Mutational analysis of a minibinder against ATP synthase subunit delta

The target was ATP synthase subunit delta from Candidatus Magasanikbacteria, or possibly one domain of it.

Target sequence: MRKKRSNKQYASALYEVAEHTKGKHLDAILKKFVEILVRDRRLKKFENVIVEYEKLAQKQAGITALSVYSARSIGKATLERINTAFGGKTAITENIEQELLGGIKIKTDDKILDASLKKQLEILKQKLS

Starting binder sequence: MSNIEYLLDLLESRPDVVERLRRRGRPLSPTALIREMIESGDFTYEDALEVLRRFVERARARR

Backbone model:
């Protein structure tokens, strides 16, 4: 056998089953899922499975996942501007990188934006006109 | 708000892990918390089940 199941395969199976399971039966399904992870020696990778599960759930909900990097925590108003610039339905993870001299780096699935807020807004404004 | 409430619950239950995340400059997120618990050898079947319940319930609430 070339390889055991991937983290994405576990997450996809969980998502599909959990979406079609309701009420009291959901807890039994979750218990069985964890038992399978323990049996397969994948509990050490639980974080990775959850990351893949969350990615899938967000995609199904139409949520854009953003990783925002800055030298210090950014304010609520700035986060809301970022949310609006990316369509208003985002899941933002804030990351502190003290080595950034200033400005904000935004990472999506497709690209990394390393620009100041003004420059970023100017680029977006140009595209929307 | 399910995401904020979930994070607060985890932070309250494991202040030692939260402190390690803060010292390392890592984000205070549910997944970062899980990783720290696993790396410290302090992640059990019951922990995994509780985390799973919360993530699945949150995802279903969003649709």
């Amino acid at each position: 056998m070339r390889k055991k199941r991937s983290n994405k395969q576990y997450a996809s199976a969980l998502y599909e089953v959990a979406e079609h399971t309701k009420g009291k039966h959901l807890d039994a399904i979750l218990k069985k899922f964890v038992e399978i992870l323990v049996r397969d020696r994948r509990l050490k990778k639980f974080e990775n499975v959850i990351v893949e599960y969350e990615k899938l759930a967000q995609k199904q909900a139409g949520i854009t996942a953003l990783s925002v990097y800055s030298a210090r925590s950014i304010g609520k108003a700035t986060l809301e501007r970022i949310n609006t610039a990316f369509g208003g339905k985002t899941a933002i993870t804030e990351n502190i990188e003290q080595e950034l001299l200033g400005g904000i780096k935004i990472k999506t699935d497709d690209k990394i934006l390393d620009a100041s807020l003004k420059k970023q807004l100017e680029i977006l404004k140009q595209k929307l006109s | 708000m399910s995401n904020i409430e979930y994070l607060l619950d985890l932070l309250e239950s494991r202040p030692d892990v939260v402190e390690r995340l803060r010292r390392r400059g890592r984000p205070l997120s549910p997944t970062a918390l899980i990783r720290e618990m696993i790396e410290s050898g302090d992640f059990t079947y019951e922990d995994a089940l509780e985390v799973l319940r919360r993530f699945v319930e949150r995802a279903r609430a969003r649709r």

All structures and effects described here were computed predictions, and none was confirmed by experiment.

1. With L to Y at position 8, I to V at 34, Y to E at 45 and R to H at 58 in place, the binder was predicted to outperform the starting design. In the binder's first helix, Y8 lay against target K76 and L79 and hydrogen-bonded to the K76 backbone, where leucine had made no lasting contact. Binder residues 2 to 4 also engaged target E80 and T90. Binder V34 added target F46, E45 exchanged target E35 for V38, and H58 gave up a salt bridge to target E54. The newly anchored first helix may have explained the gain, though no mutation was isolated. This variant became the running best.

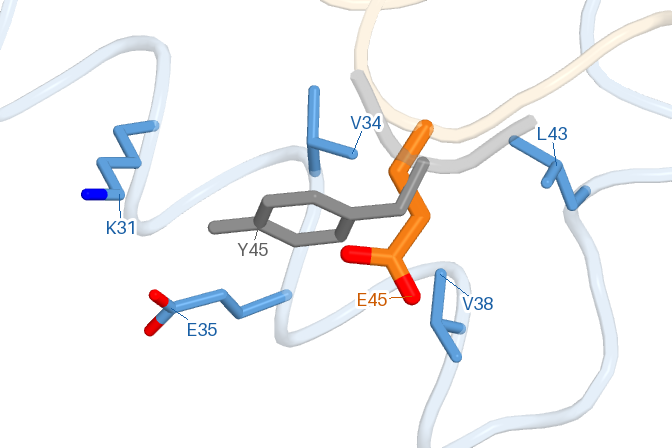
Y to E at binder position 45 near target V34, E35 and V38, with the old side chain gray, the new one orange and target residues blue. Each close-up shows one of several predicted models, with close polar atoms joined by dashes; the description keeps to bonds found in a majority of the models.

2. Binding was evaluated for N to P at position 3, Y to I at 8 and E to Y at 45, which together hurt predicted binding. Binder P3 lost the hydrogen bond to the target T90 backbone, and I8 no longer reached target K76 or L79. Binder Y45 returned to target V34 and E35. Release of the first helix was the likeliest cause, and the variant was dropped.

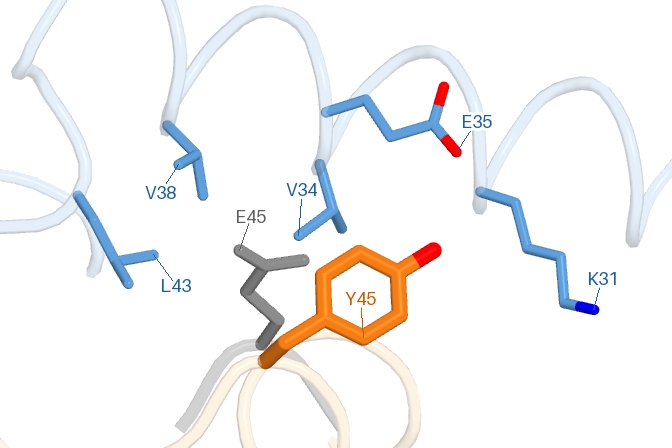
E to Y at binder position 45, with target V34, E35 and V38.

3. Introduced into the running best, N to D at position 3 and R to Y at 14 produced a predicted gain in binding. Binder D3 traded the hydrogen bond to target T90 for contact with A91, despite the nearby negative charge of target E54. Binder loop position 14 made no persistent contact in either form. The gain may have been indirect, since binder P27 now met target T93 and N95. Both mutations were carried forward.

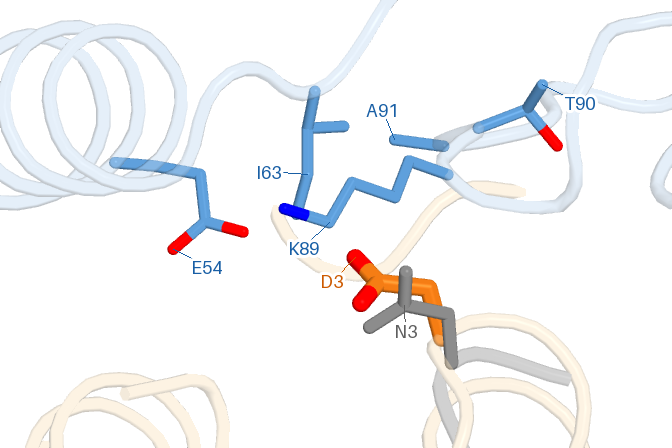
N to D at binder position 3, with target E54, T90 and A91.

4. Y to R at position 8 and V to M at 56, when compared with the running best, produced much looser predicted binding. Binder R8 lost contact with target K76, whose positive charge may have repelled it. In the fourth helix, M56 stayed in the pocket of target L14, L30 and Y53 but exchanged L26 for A18. Either change could have been responsible, and neither was kept.

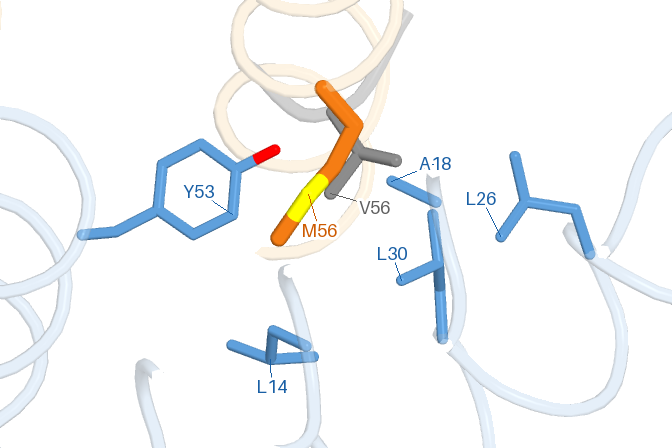
V to M at binder position 56, with target L14, A18, L26, L30 and Y53.

5. The variant with E to L at position 45 was scored against the running best, and its predicted binding was judged worse. At this fourth-helix position, glutamate had touched target V34 and V38, whereas leucine touched only V38. Greater hydrophobicity alone was evidently not enough in this setting, and E45 stayed.

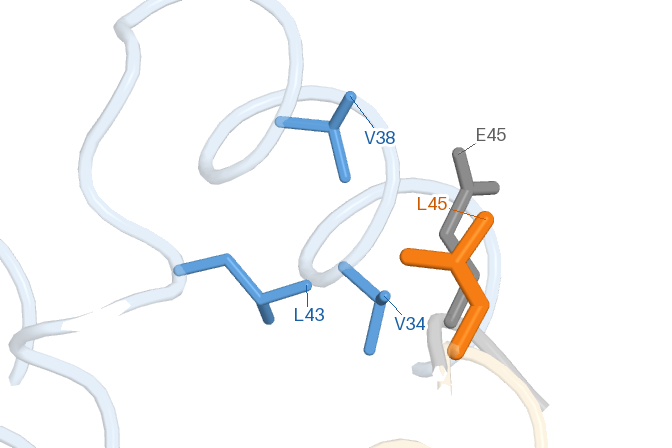
E to L at binder position 45, with target V34, V38 and L43.

6. With E to D at position 5, R to K at 35, I to M at 38 and F to Q at 55 in place, the binder was predicted roughly to match the running best. Binder D5 gained a salt bridge to target K76 but remained near the like-charged E80. Binder K35 preserved contact with target E47, and M38 added target K44. Binder Q55 hydrogen-bonded to target E54 and touched Y53, but left I50. New polar bonds may have offset the lost hydrophobic contact. The running best stood.

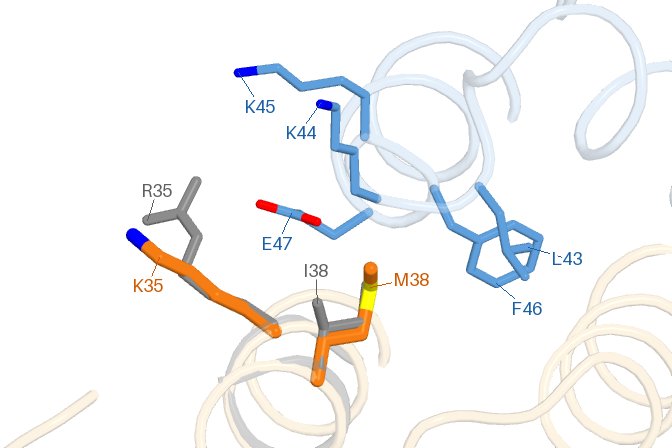
I to M at binder position 38 and R to K at 35, with target K44, F46 and E47.

7. Binding was evaluated for E to Q at position 5 and R to P at 53, which greatly hurt predicted binding. The complex could not be modelled reliably, so the new contacts were unknown. Binder R53 had formed a salt bridge with target D27 and rested on L30. Proline can neither pair with that charge nor donate a backbone hydrogen bond within a helix, making it the more probable culprit. The pair was discarded.

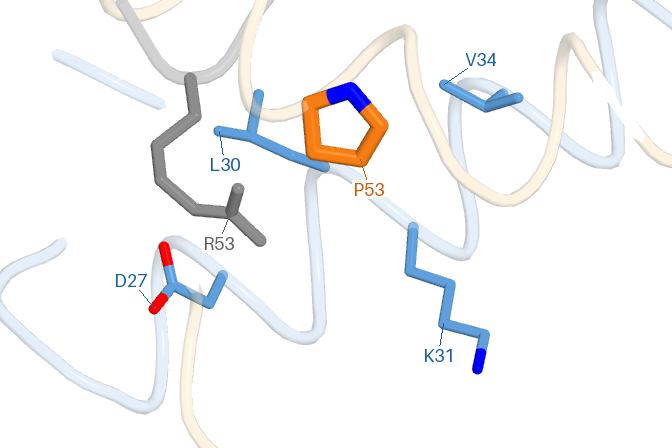
R to P at binder position 53, with target D27, L30 and K31.

8. Introduced into the running best, E to Y at position 45 produced essentially no net change in predicted binding. The binder's tyrosine retained target V34 and touched E35 instead of V38. This suggested that the changes at positions 3 and 8 had driven the loss in variant 2. E45 was retained.

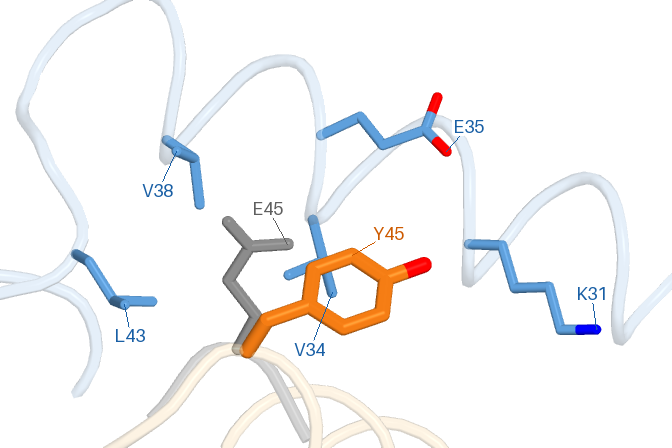
E to Y at binder position 45, with target V34, E35 and V38.

9. L to I at position 28, when compared with the running best, produced tighter predicted binding. Both residues joined this binder loop to target strand residue E94 through a hydrogen bond between backbones. The contacts did not explain the gain, although isoleucine's branching may have favored an extended backbone. The mutation was carried forward.

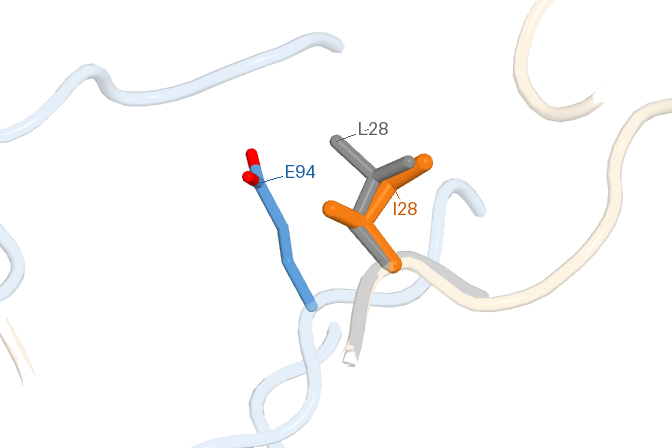
L to I at binder position 28, with target E94.

10. The variant with F to L at position 43 was scored against the running best, and its predicted binding was judged far worse. The binder's loop residue still touched target L43 and F46, but binder D3, I38 and E45 lost contacts with target A91, F46 and V34, respectively. The larger ring may have braced the surrounding interface. Binder F43 was kept.

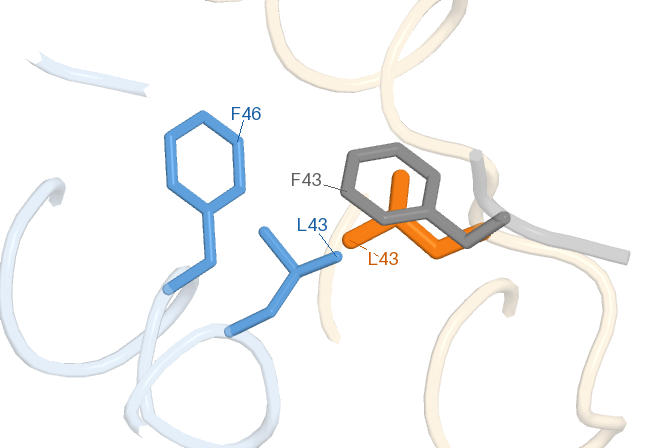
F to L at binder position 43, with target L43 and F46.

11. With E to D at position 5, P to E at 15, V to I at 34 and E to Y at 45 in place, the binder was predicted to underperform the running best by a wide margin. Binder D5 again paired with target K76, Y45 met target V34 and E35, and I34 added target I50. Binder E15 stayed off the target, while I38 lost target F46 and E47. Because D5 and Y45 had appeared in neutral variants, suspicion fell on positions 15 and 34, or on the combination. None was adopted.

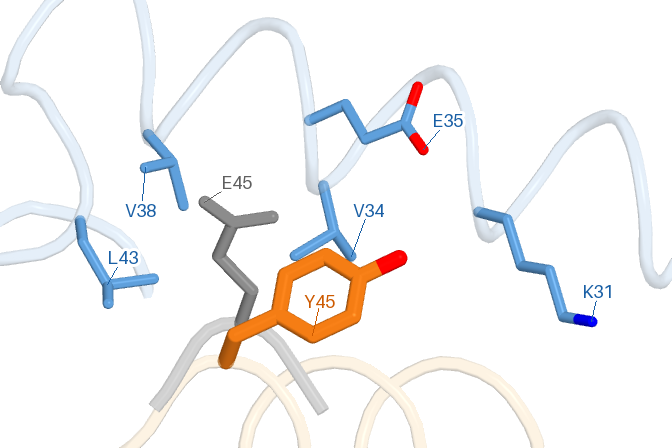
E to Y at binder position 45, with target V34, E35 and V38.

12. Binding was evaluated for D to S at position 3 and T to A at 44, which hurt predicted binding. Binder S3 replaced contact with target A91 by a hydrogen bond to the T90 backbone, as asparagine had made earlier. Binder loop position 44 only grazed target L43 in either form. Threonine may have capped the following helix, a role alanine cannot fill, but the contacts gave no clear cause. Both mutations were dropped.

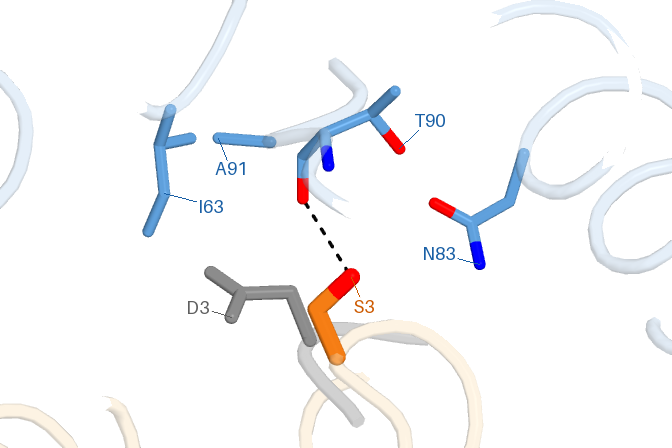
D to S at binder position 3, with target T90 and A91.

13. Introduced into the running best, Y to K at position 8 and R to Y at 63 produced a large loss in predicted binding. Binder K8 made no lasting contact, and I4 came away from target L79 and E80. At the binder's C-terminus, Y63 lay against target A57, Q58 and A61, forfeiting arginine's hydrogen bond to target Y15 and salt bridge to E19. Both ends of the binder thus appeared to lose anchors, and the variant was set aside.

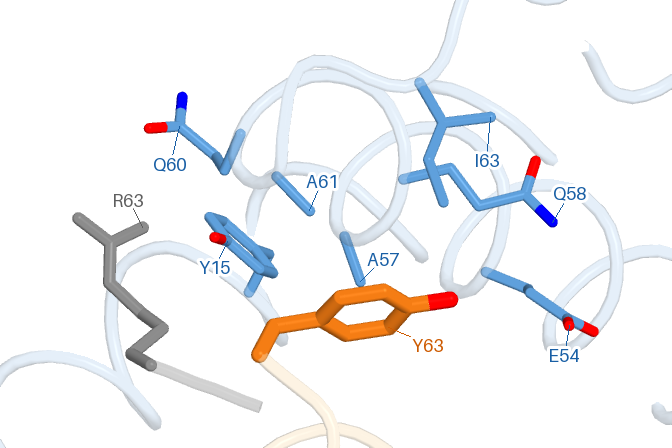
R to Y at binder position 63, with target Y15, A57, Q58 and A61.

14. R to K at position 53, when compared with the running best, produced about equivalent predicted binding. The binder's lysine preserved the salt bridge to target D27 and the contact with L30, suggesting that either long, positive side chain would serve. R53 remained.

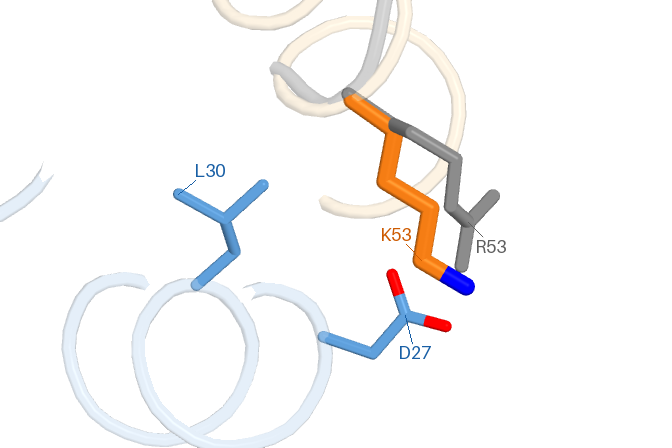
R to K at binder position 53, with target D27 and L30.

15. The variant with V to A at position 18, E to L at 45 and A to Y at 48 was scored against the running best, and its predicted binding was judged better. Binder position 18 stayed clear of the target. In the fourth helix, Y48 covered target V38, L43 and F46, where alanine had met V34 and F46. Binder L45 now spanned target V34, E35, V38 and R39. Since leucine alone had been unfavorable in variant 5, its fit probably depended on its surroundings. All three mutations were carried forward.

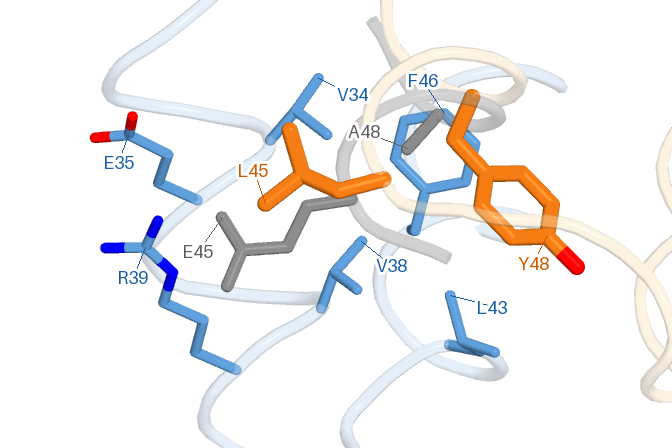
E to L at binder position 45 and A to Y at 48, with target V34, E35, V38, R39, L43 and F46.

16. With I to V at position 38 in place, the binder was predicted to perform about as well as the running best. The shorter third-helix side chain kept target L43 but lost E47, while binder V34 gained target I50, perhaps in compensation. I38 was retained.

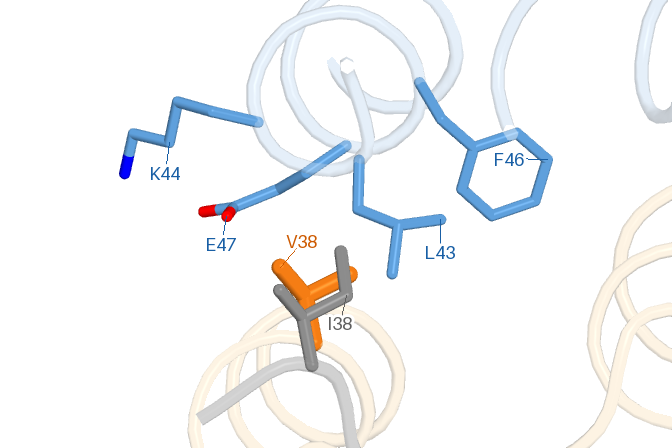
I to V at binder position 38, with target L43, F46 and E47.

17. Binding was evaluated for Y to D at position 8, L to Y at 52, I to Y at 28 and T to W at 31, which severely hurt predicted binding. No dependable binding arrangement emerged. Binder L52 had filled a hydrophobic pocket of target L30, F33, V34, F46 and I50, and T31 had sat against target V51 and E54, so larger rings may have crowded both sites. Binder Y8 and I28 were also removed, leaving the cause unresolved. The variant was discarded.

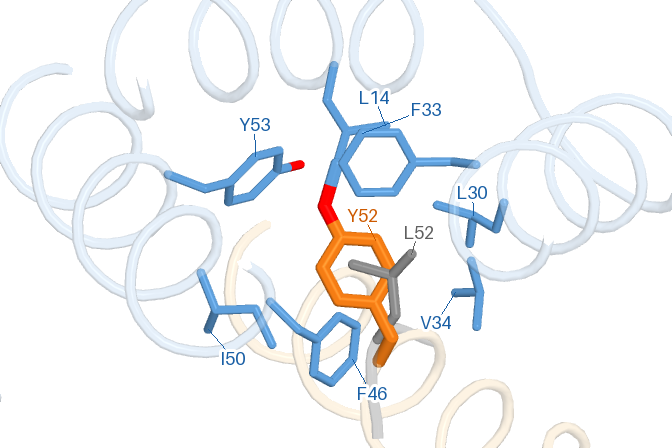
L to Y at binder position 52, with target L30, F33, V34, F46 and I50.

18. Introduced into the running best, Y to F at position 6, E to R at 12 and Y to A at 48 produced little net change in predicted binding. Binder F6 only brushed target E54, and R12 approached the like-charged target K76. Binder A48 retained only target F46, but binder F43 regained contact with target L43 and F46. The two aromatic residues may therefore have been alternative covers for one patch. The running best was unchanged.

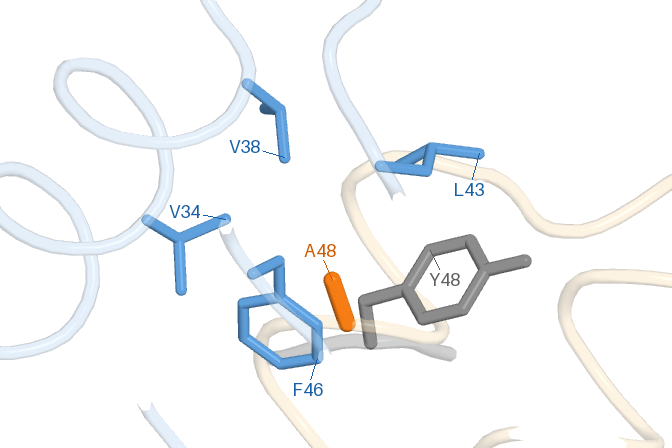
Y to A at binder position 48, with target V38, L43 and F46.

19. E to R at position 12 alone, when compared with the running best, produced roughly equivalent predicted binding. The binder's glutamate had made no persistent contact, and arginine merely brought a like charge near target K76. This first-helix position appeared peripheral, and E12 stayed.

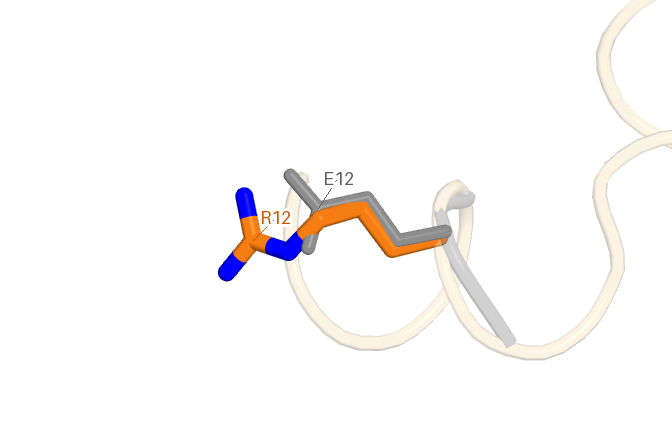
E to R at binder position 12, with no target residue close enough to be drawn.

The best design overall was variant 15, which had a confidently modelled interface and was predicted to bind far better than the start. Relative to the starting binder it carried D3, Y8, Y14, A18, I28, V34, L45, Y48 and H58.

Final binder sequence: MSDIEYLYDLLESYPDVAERLRRRGRPISPTALVREMIESGDFTLEDYLEVLRRFVEHARARR

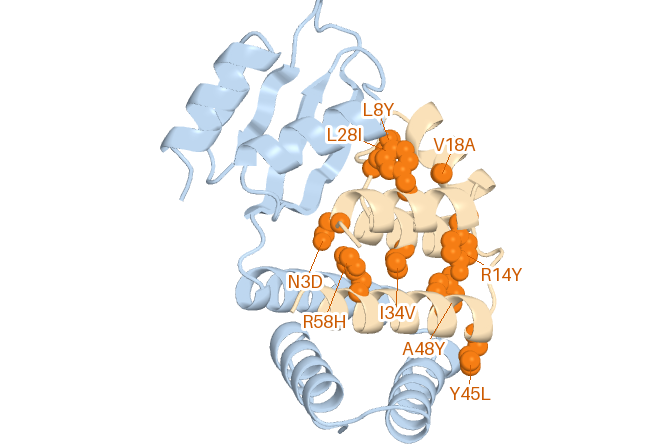
The whole final complex, with the target pale blue, the binder pale orange and side chains that differ from the start as orange spheres.

The predictions favored a hydrophobic face on the binder's fourth helix, with L49, L52, F55 and V56 covering target L30, F33, V34, F46, I50 and Y53. Beside it, target V38, L43 and F46 were covered by binder L45 and Y48, although the leucine's value depended on context and the tyrosine appeared replaceable. Phenylalanine was strongly preferred to leucine at binder position 43 when tested. At the rim, arginine or lysine at binder position 53 suited target D27, while binder R35, R62 and R63 met target E47, E54 and Y15, respectively.

The predictions also favored a second attachment, with binder I4 and Y8 against target K76, L79 and E80, D3 beside target A91, and I28 joined by its backbone to target E94. Every variant that replaced binder Y8 fared worse, though each carried other mutations. On similarly combined evidence, the changes to avoid were proline within the fourth helix, bulkier residues at binder positions 31, 52 and 56, and loss of the terminal arginine.